# Fitting a nanobody to a pentapeptide repeat protein

A pentapeptide repeat surface poses an awkward chemical problem: small side chains and exposed backbone lie among hydrophobic and charged residues, so a binder must displace water without stranding polar groups. The target here is a pentapeptide repeat-containing protein from Paludibaculum, possibly a single domain of it, and the binder is a nanobody.

Target sequence: MANPEHLYILQQGVPGWNNWRSRNPEDRPDFSGADLVGKDLSGADLSRGNFQGADLTGANLTGCDLRVANLTAARLPAAILIRANLGLADLIDADLRAANLTSACLNGANLRRADLSESTLFETDLSRARLIDTRLSKADLKRADLRGAVLV

Starting nanobody: EVQLQASGGGLVQAGGSLRLSCAASGSSYKLHLVAWYRQSPGKERELVAKSAGEYTKFADSVKGRFTISNDAAKNTVDLQMNSLKPEDTAVYYCNANLLPGNILDGRMVNVWGQGTQVTVSS

The two are predicted to dock like this:
Amino acid sequence: MANPEHLYILQQGVPGWNNWRSRNPEDRPDFSGADLVGKDLSGADLSRGNFQGADLTGANLTGCDLRVANLTAARLPAAILIRANLGLADLIDADLRAANLTSACLNGANLRRADLSESTLFETDLSRARLIDTRLSKADLKRADLRGAVLV
Amino acid sequence: EVQLQASGGGLVQAGGSLRLSCAASGSSYKLHLVAWYRQSPGKERELVAKSAGEYTKFADSVKGRFTISNDAAKNTVDLQMNSLKPEDTAVYYCNANLLPGNILDGRMVNVWGQGTQVTVSS
């Protein structure tokens, strides 16, 4: 279950959330199971955050820091992740159908069994990503970086 | 200012079909997350359907009878309503998150469309 204090701070706005993060570097954000549908979180420091099972359908995550985040089984269909940093994030079983990941960094991310069908991965850094059993039907991978990615 | 236009309501016999359309005007904004709601007299407004790209979700009461299609080029989302029943009679509203032309410089906005009456006669 998400931490209600973290939800409250985030809901007050991204600048306040980022300020709280800089003052509380030891705390790990907890948004597990949270309803974040359609939220505009652009530019938020969500690094190391727990989003297991969270609903981020249609959320604006443009430019977010999601490095080392737990997004296991998170729902992110149609989420906007333009220029987001998802390096080393855990995306096992995540639903990313139709997400826009243009210029996002997914270096070393674990996308095992994630659904990226119809997503935009234009100029996305997927180097060293784990793409085992990942659905990519109709994904736009033009100019994506797949060096060192594990596909089997 | 950006506006949503909902259209396509009317009177139809039970078992019939209607197609509602939710269109954004204001050339720089694009439909992103669209939700259809309905409100019958004396009842609370209820969610009918939600869509974002290929993602769709329907209320149980309409599942299997209603479908959603989107047309990004026309900036429209349509609700196709088949096998209509008298209990589907309501004012239907669309609500949308709209993306600015440059998301790096602008913010998503949420806008309601005007209602459109759907009446299903027995």

All structures and binding effects, however plausible, are computed rather than measured. Numbering is sequential along each chain, not by an antibody scheme. Mutations are always in the nanobody, and each mutant is compared with the parent sequence, the best so far.

Initially, the nanobody's H32 in CDR1 lies against target G58, A78 and I80, CDR2 reaches target T57, R75, P77 and E118, and CDR3 spans target G38, D40, N60, I80 and R83.

## 1. K50A

The predicted effect of K50A is strongly negative. This CDR2 lysine only grazes target V37, yet with alanine no reliable complex emerges. So slight a contact does not explain the loss, and the parent sequence stays.

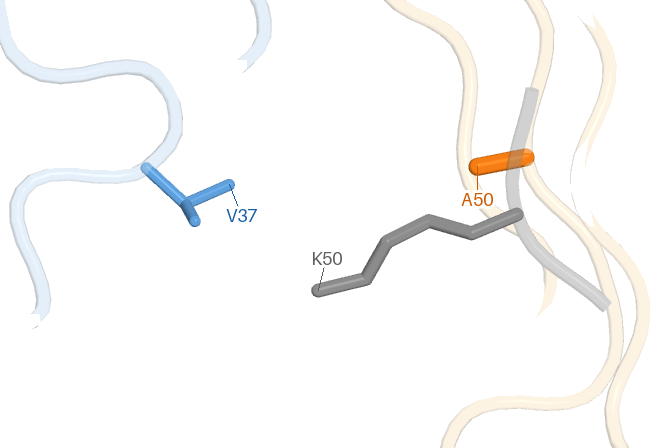
K50A near target V37, with the old side chain gray, the new one orange and target residues blue. These views use one predicted model apiece and draw its polar contacts as dashes; the discussion ignores those that don't recur across predictions.

## 2. E54L/L104F

With E54L/L104F, computed binding goes up. In CDR2, leucine keeps the contact with target E118 while removing a nearby like charge. In CDR3, L104 meets only target R83, whereas the broader phenylalanine also covers T62 and I82. Nanobody I103 gains target I80, though Y55 loses its hydrogen bond to target R75. Either less repulsion or more buried surface could be responsible. This becomes the parent sequence.

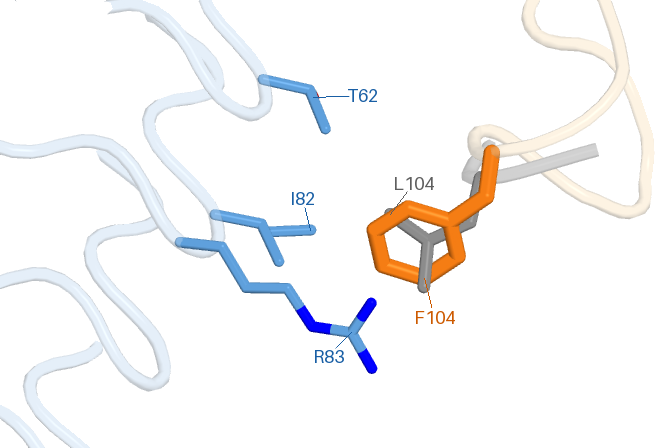
L104F with target T62, I82 and R83.

## 3. H32N/F104Y/R107G

H32N/F104Y/R107G is expected to be a much weaker binder. H32 hydrogen-bonds to the target backbone at G58 and A78 and rests against both and I80; asparagine keeps only the A78 bond. Glycine gives up the hydrogen bond that R107, in CDR3, makes to target D40. The nanobody shifts, and Y104 reaches target T102 and F122, bonding to E123 and, through its backbone, R83. These gains apparently cannot offset the losses, and the mutant is dropped.

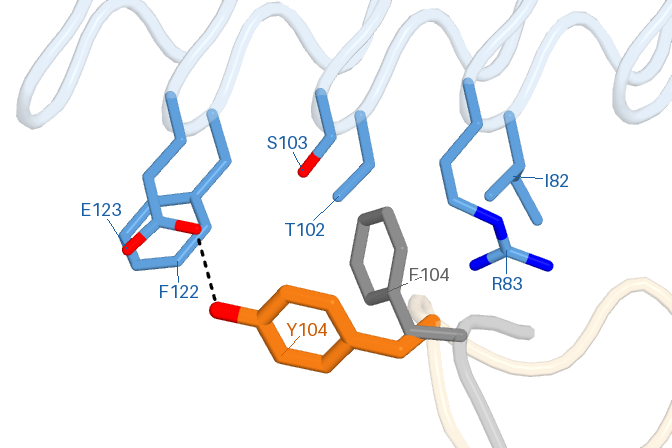
F104Y, with the old binder overlaid on the new pose, near target R83, T102, F122 and E123.

## 4. N97D

The modelled interaction gets weaker with N97D. This CDR3 asparagine hydrogen-bonds to the backbone of target G38, which aspartate merely brushes. An amide can donate to a carbonyl and a carboxylate cannot, a likely explanation. The binding geometry also moves: nanobody K57 gains a salt bridge to target D35, but H32 loses its bond to target A78. Asparagine is retained.

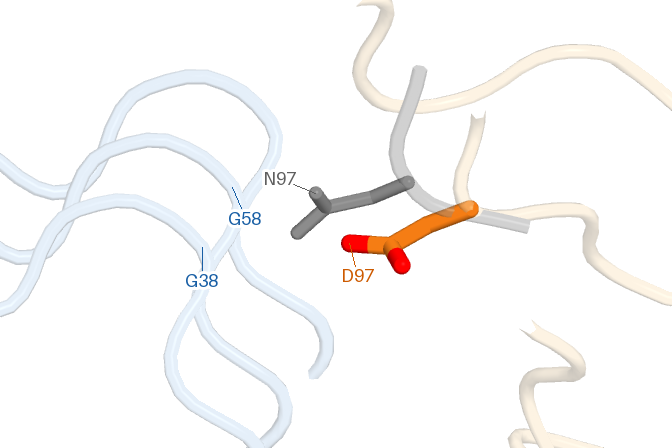
N97D beside target G38 and G58.

## 5. H32Y/R107G

H32Y/R107G is predicted to be severely damaging, with no trustworthy placement on the target. Tyrosine may be too long for the histidine's position at target G58, A78 and I80, and glycine again removes the side chain that binds target D40. Their shares cannot be separated, and neither is kept.

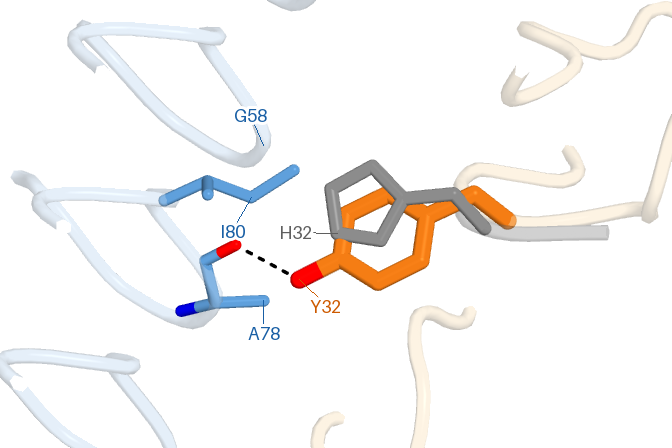
H32Y with target G58, A78 and I80.

## 6. H32T

Computed binding goes down sharply with H32T alone, and again no dependable complex forms. Short, branched threonine probably cannot reach the backbone at target G58 and A78 while covering I80. Histidine stays, its ring seemingly supplying both hydrogen bonds and a flat packing face.

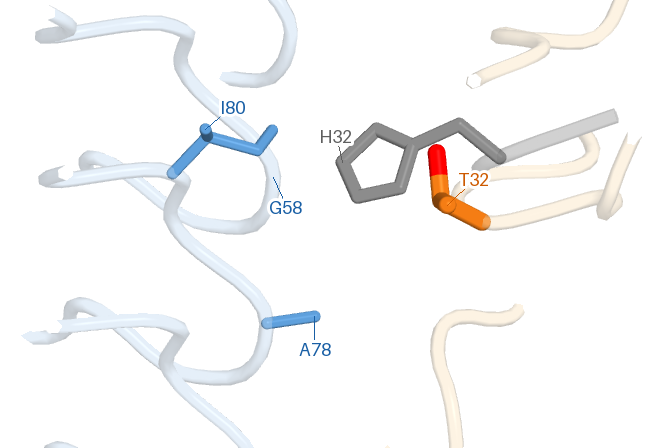
H32T with target G58, A78 and I80.

## 7. G53K

G53K is predicted to be advantageous. The CDR2 glycine has no lasting contact, whereas lysine lies against target A98. The nanobody resettles: L54 moves from target E118 to R97, and I103 gains target F122 and a backbone hydrogen bond to N100. Meanwhile H32 loses its bond to target A78, and Y55 leaves target P77. The benefit may owe as much to this rearrangement as to the lysine's own contact. The mutant becomes the parent sequence.

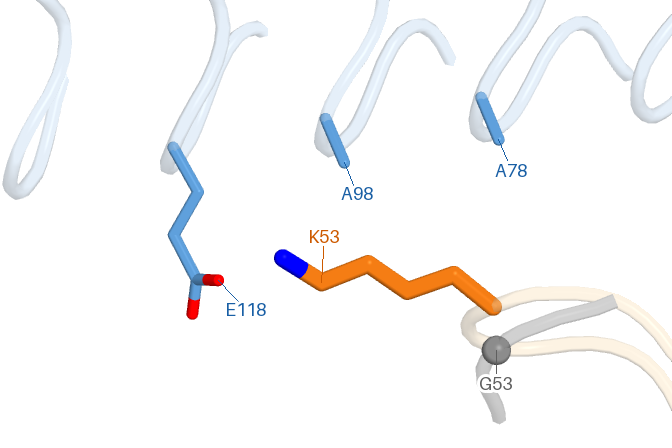
G53K, with the old binder overlaid on the new pose, near target A78, A98 and E118.

## 8. L54E/Y55F/V109I

For L54E/Y55F/V109I, the modelled interaction gets stronger. Y55 lies against target V37 and T57; phenylalanine instead settles over P77, A78, R97 and A98, a largely nonpolar patch that plausibly suits a ring without a hydroxyl. The restored E54 gives up leucine's contact with target R97, and CDR3 position 109 makes no stable contact with either side chain.

Nanobody H32 recovers its bond to target A78, K53 moves from target A98 to A78, and K57 gains a salt bridge to target D55. Y55F is a tempting explanation but is not isolated. All three mutations are carried forward.

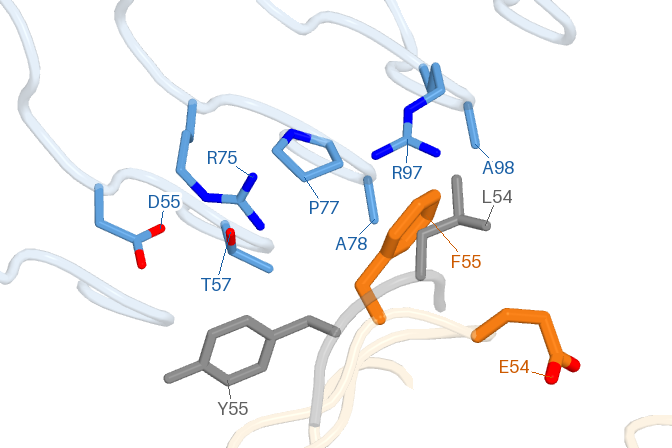
Y55F and L54E with target T57, P77, A78, R97 and A98.

## 9. K57E/I103V

K57E/I103V has a large negative predicted effect. Reversing the CDR2 charge trades salt bridges to target D35 and D55 for one to R75. I103 makes backbone hydrogen bonds to target N100 and T102 and nestles against T120 and F122; the shorter valine only skims T62 and I82. Nanobody L33 and F55 also lose contacts. Either mutation could be costly, and both are discarded.

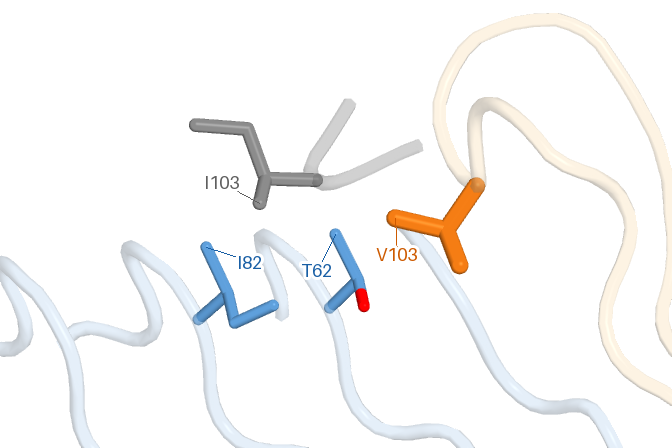
I103V, with the old binder overlaid on the new pose, near target T62 and I82.

## 10. F104A/D105Y

The modelled interaction gets far weaker with F104A/D105Y. By now F104 covers target T102 and F122, with its backbone bonded to R83; alanine keeps only a faint touch on R83. Tyrosine at 105 finds no partner, losing aspartate's marginal contact with target I82. Neighbouring I103 loses both backbone bonds, suggesting that the ring helps seat this stretch of CDR3. The parent sequence is unchanged.

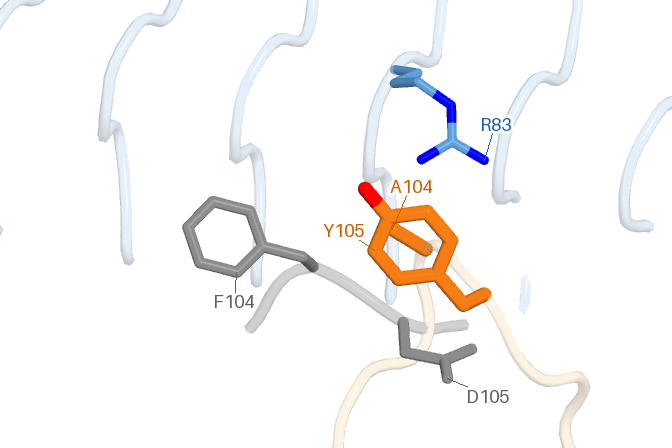
F104A and D105Y, with the old binder overlaid on the new pose, near target R83.

## 11. K50P/D105S

K50P/D105S is expected to be a far weaker binder, and yields no credible complex. The original residues only brush target V37 and I82, respectively, so contacts explain little. Since K50A also does badly, the lysine may have a supporting role, and proline could additionally distort the backbone. Neither mutation is kept.

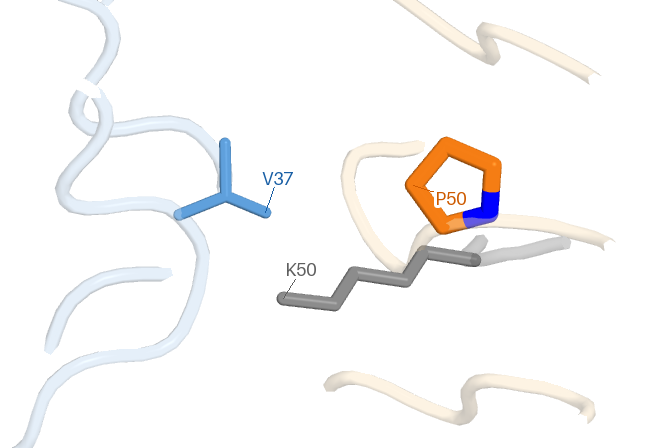
K50P, with the mutant overlaid on the earlier pose, near target V37.

## 12. F55Y/F104Y/D105N

Computed binding goes down with F55Y/F104Y/D105N. Y55 keeps target P77 and R97 but loses A78 and A98. Y104 keeps target T102 and the R83 bond but loses F122, while N105, like aspartate, hardly meets target I82. Nanobody I103 also loses target T120 and its bond to T102. The added hydroxyls may hinder close packing, though neither is tested alone. The parent sequence stands.

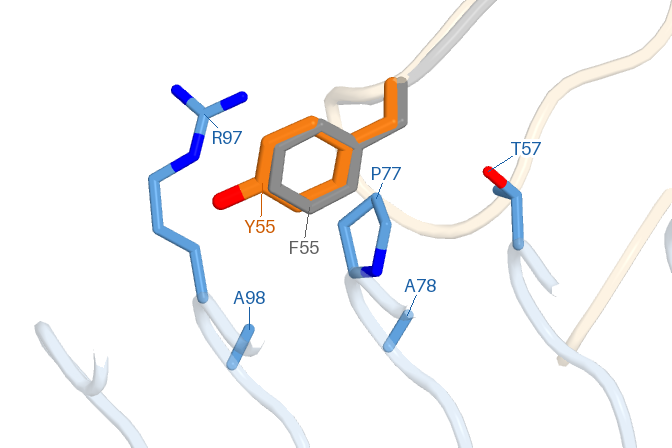
F55Y with target T57, P77, A78, R97 and A98.

## 13. L33Q/K50H/F104E

L33Q/K50H/F104E is predicted to be highly damaging, leaving no convincing binding geometry. Glutamine replaces the CDR1 leucine that rests on target V37, K50 is lost again, and a carboxylate replaces the ring over target T102 and F122. Polar groups probably suit these nonpolar contacts poorly, but blame cannot be apportioned. The mutant is set aside.

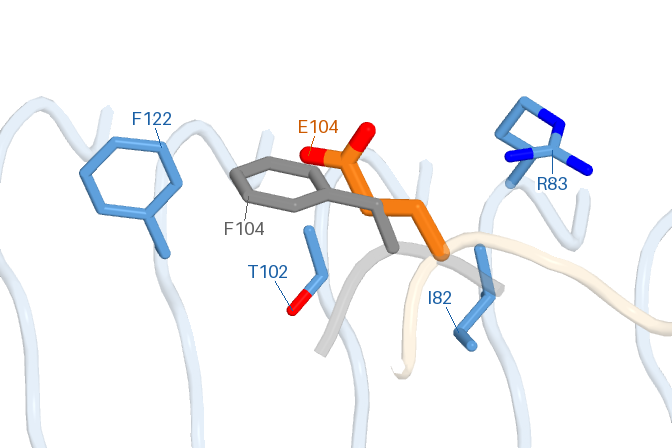
F104E, with the mutant overlaid on the earlier pose, near target I82, R83, T102 and F122.

## 14. L33S/K53W/F104Y

The predicted effect of L33S/K53W/F104Y is markedly negative. Serine loses target V37 and only skims G38. Where K53 touches just target A78, tryptophan spreads across P77, A78, R97 and A98, apparently displacing nanobody F55, which moves to target V37. Y104 adds target T120 but loses the backbone bond to R83. Nanobody K50 gains a salt bridge to target D35, seemingly too little compensation. Nothing is carried forward.

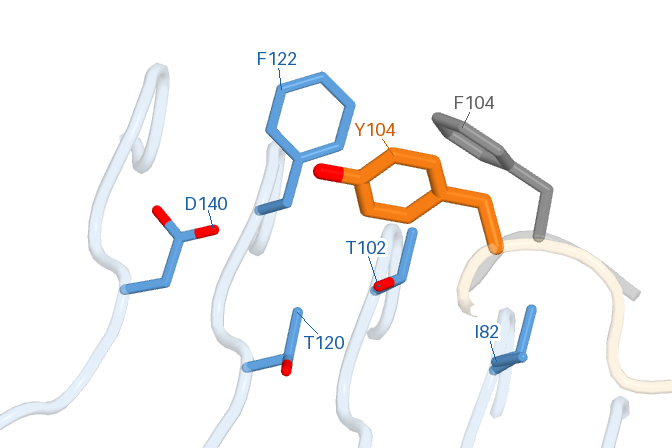
F104Y with target I82, T102, T120 and F122.

## 15. K57M/I103S

With K57M/I103S, computed binding goes down steeply. Methionine touches target V37 but cannot replace the salt bridges to D35 and D55. Serine keeps none of isoleucine's contacts, and nanobody F104 loses its bond to target R83. As in mutant 9, the charge and the hydrophobic bulk disappear together, so their costs remain entangled. The parent sequence is retained.

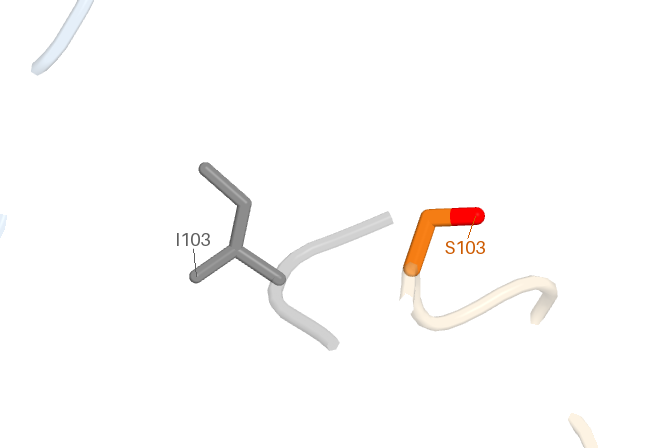
I103S, with the old binder overlaid on the new pose.

## What this target wants from a binder

The best design is mutant 8, which differs from the start by G53K/Y55F/L104F/V109I. It is expected to be a much stronger binder, and its interface is confidently modelled.

Final nanobody: EVQLQASGGGLVQAGGSLRLSCAASGSSYKLHLVAWYRQSPGKERELVAKSAKEFTKFADSVKGRFTISNDAAKNTVDLQMNSLKPEDTAVYYCNANLLPGNIFDGRMINVWGQGTQVTVSS

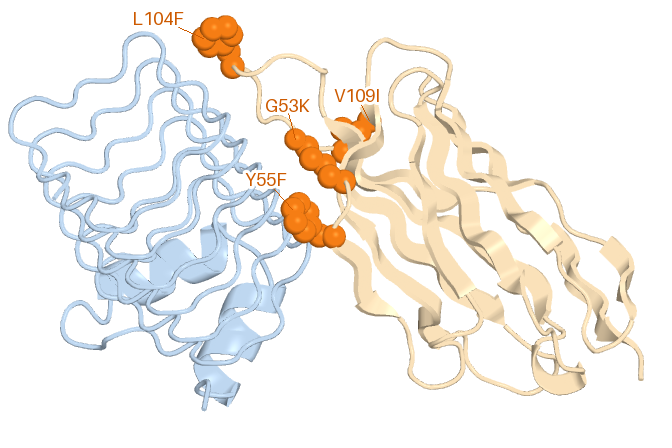
The final complex, with the target pale blue, the nanobody pale orange and side chains that differ from the start as orange spheres.

The predictions favor precise hydrogen bonds to the target backbone: histidine at nanobody position 32 for G58 and A78, and asparagine at 97 for G38. Single mutations also support lysine at 53, beside target A78, and at 50, although the contacts do not explain the latter.

On evidence from combined mutations, they favor phenylalanine at 55 over target P77, A78, R97 and A98, leucine at 33 against target V37, and lysine at 57 facing target D35 and D55. In CDR3, I103 and F104 cover target T102, T120 and F122 while their backbone bonds to N100, T102 and R83. Nanobody L99, G106 and M108 complete the interface at target I80 and N60 but are untested.

The changes to avoid, according to these predictions, are replacing H32 or K50 and putting an acid at 97. More tentatively, avoid removing the positive charge at 57, shrinking or adding polarity to the hydrophobic anchors, and placing a bulky ring at 53 that competes with F55.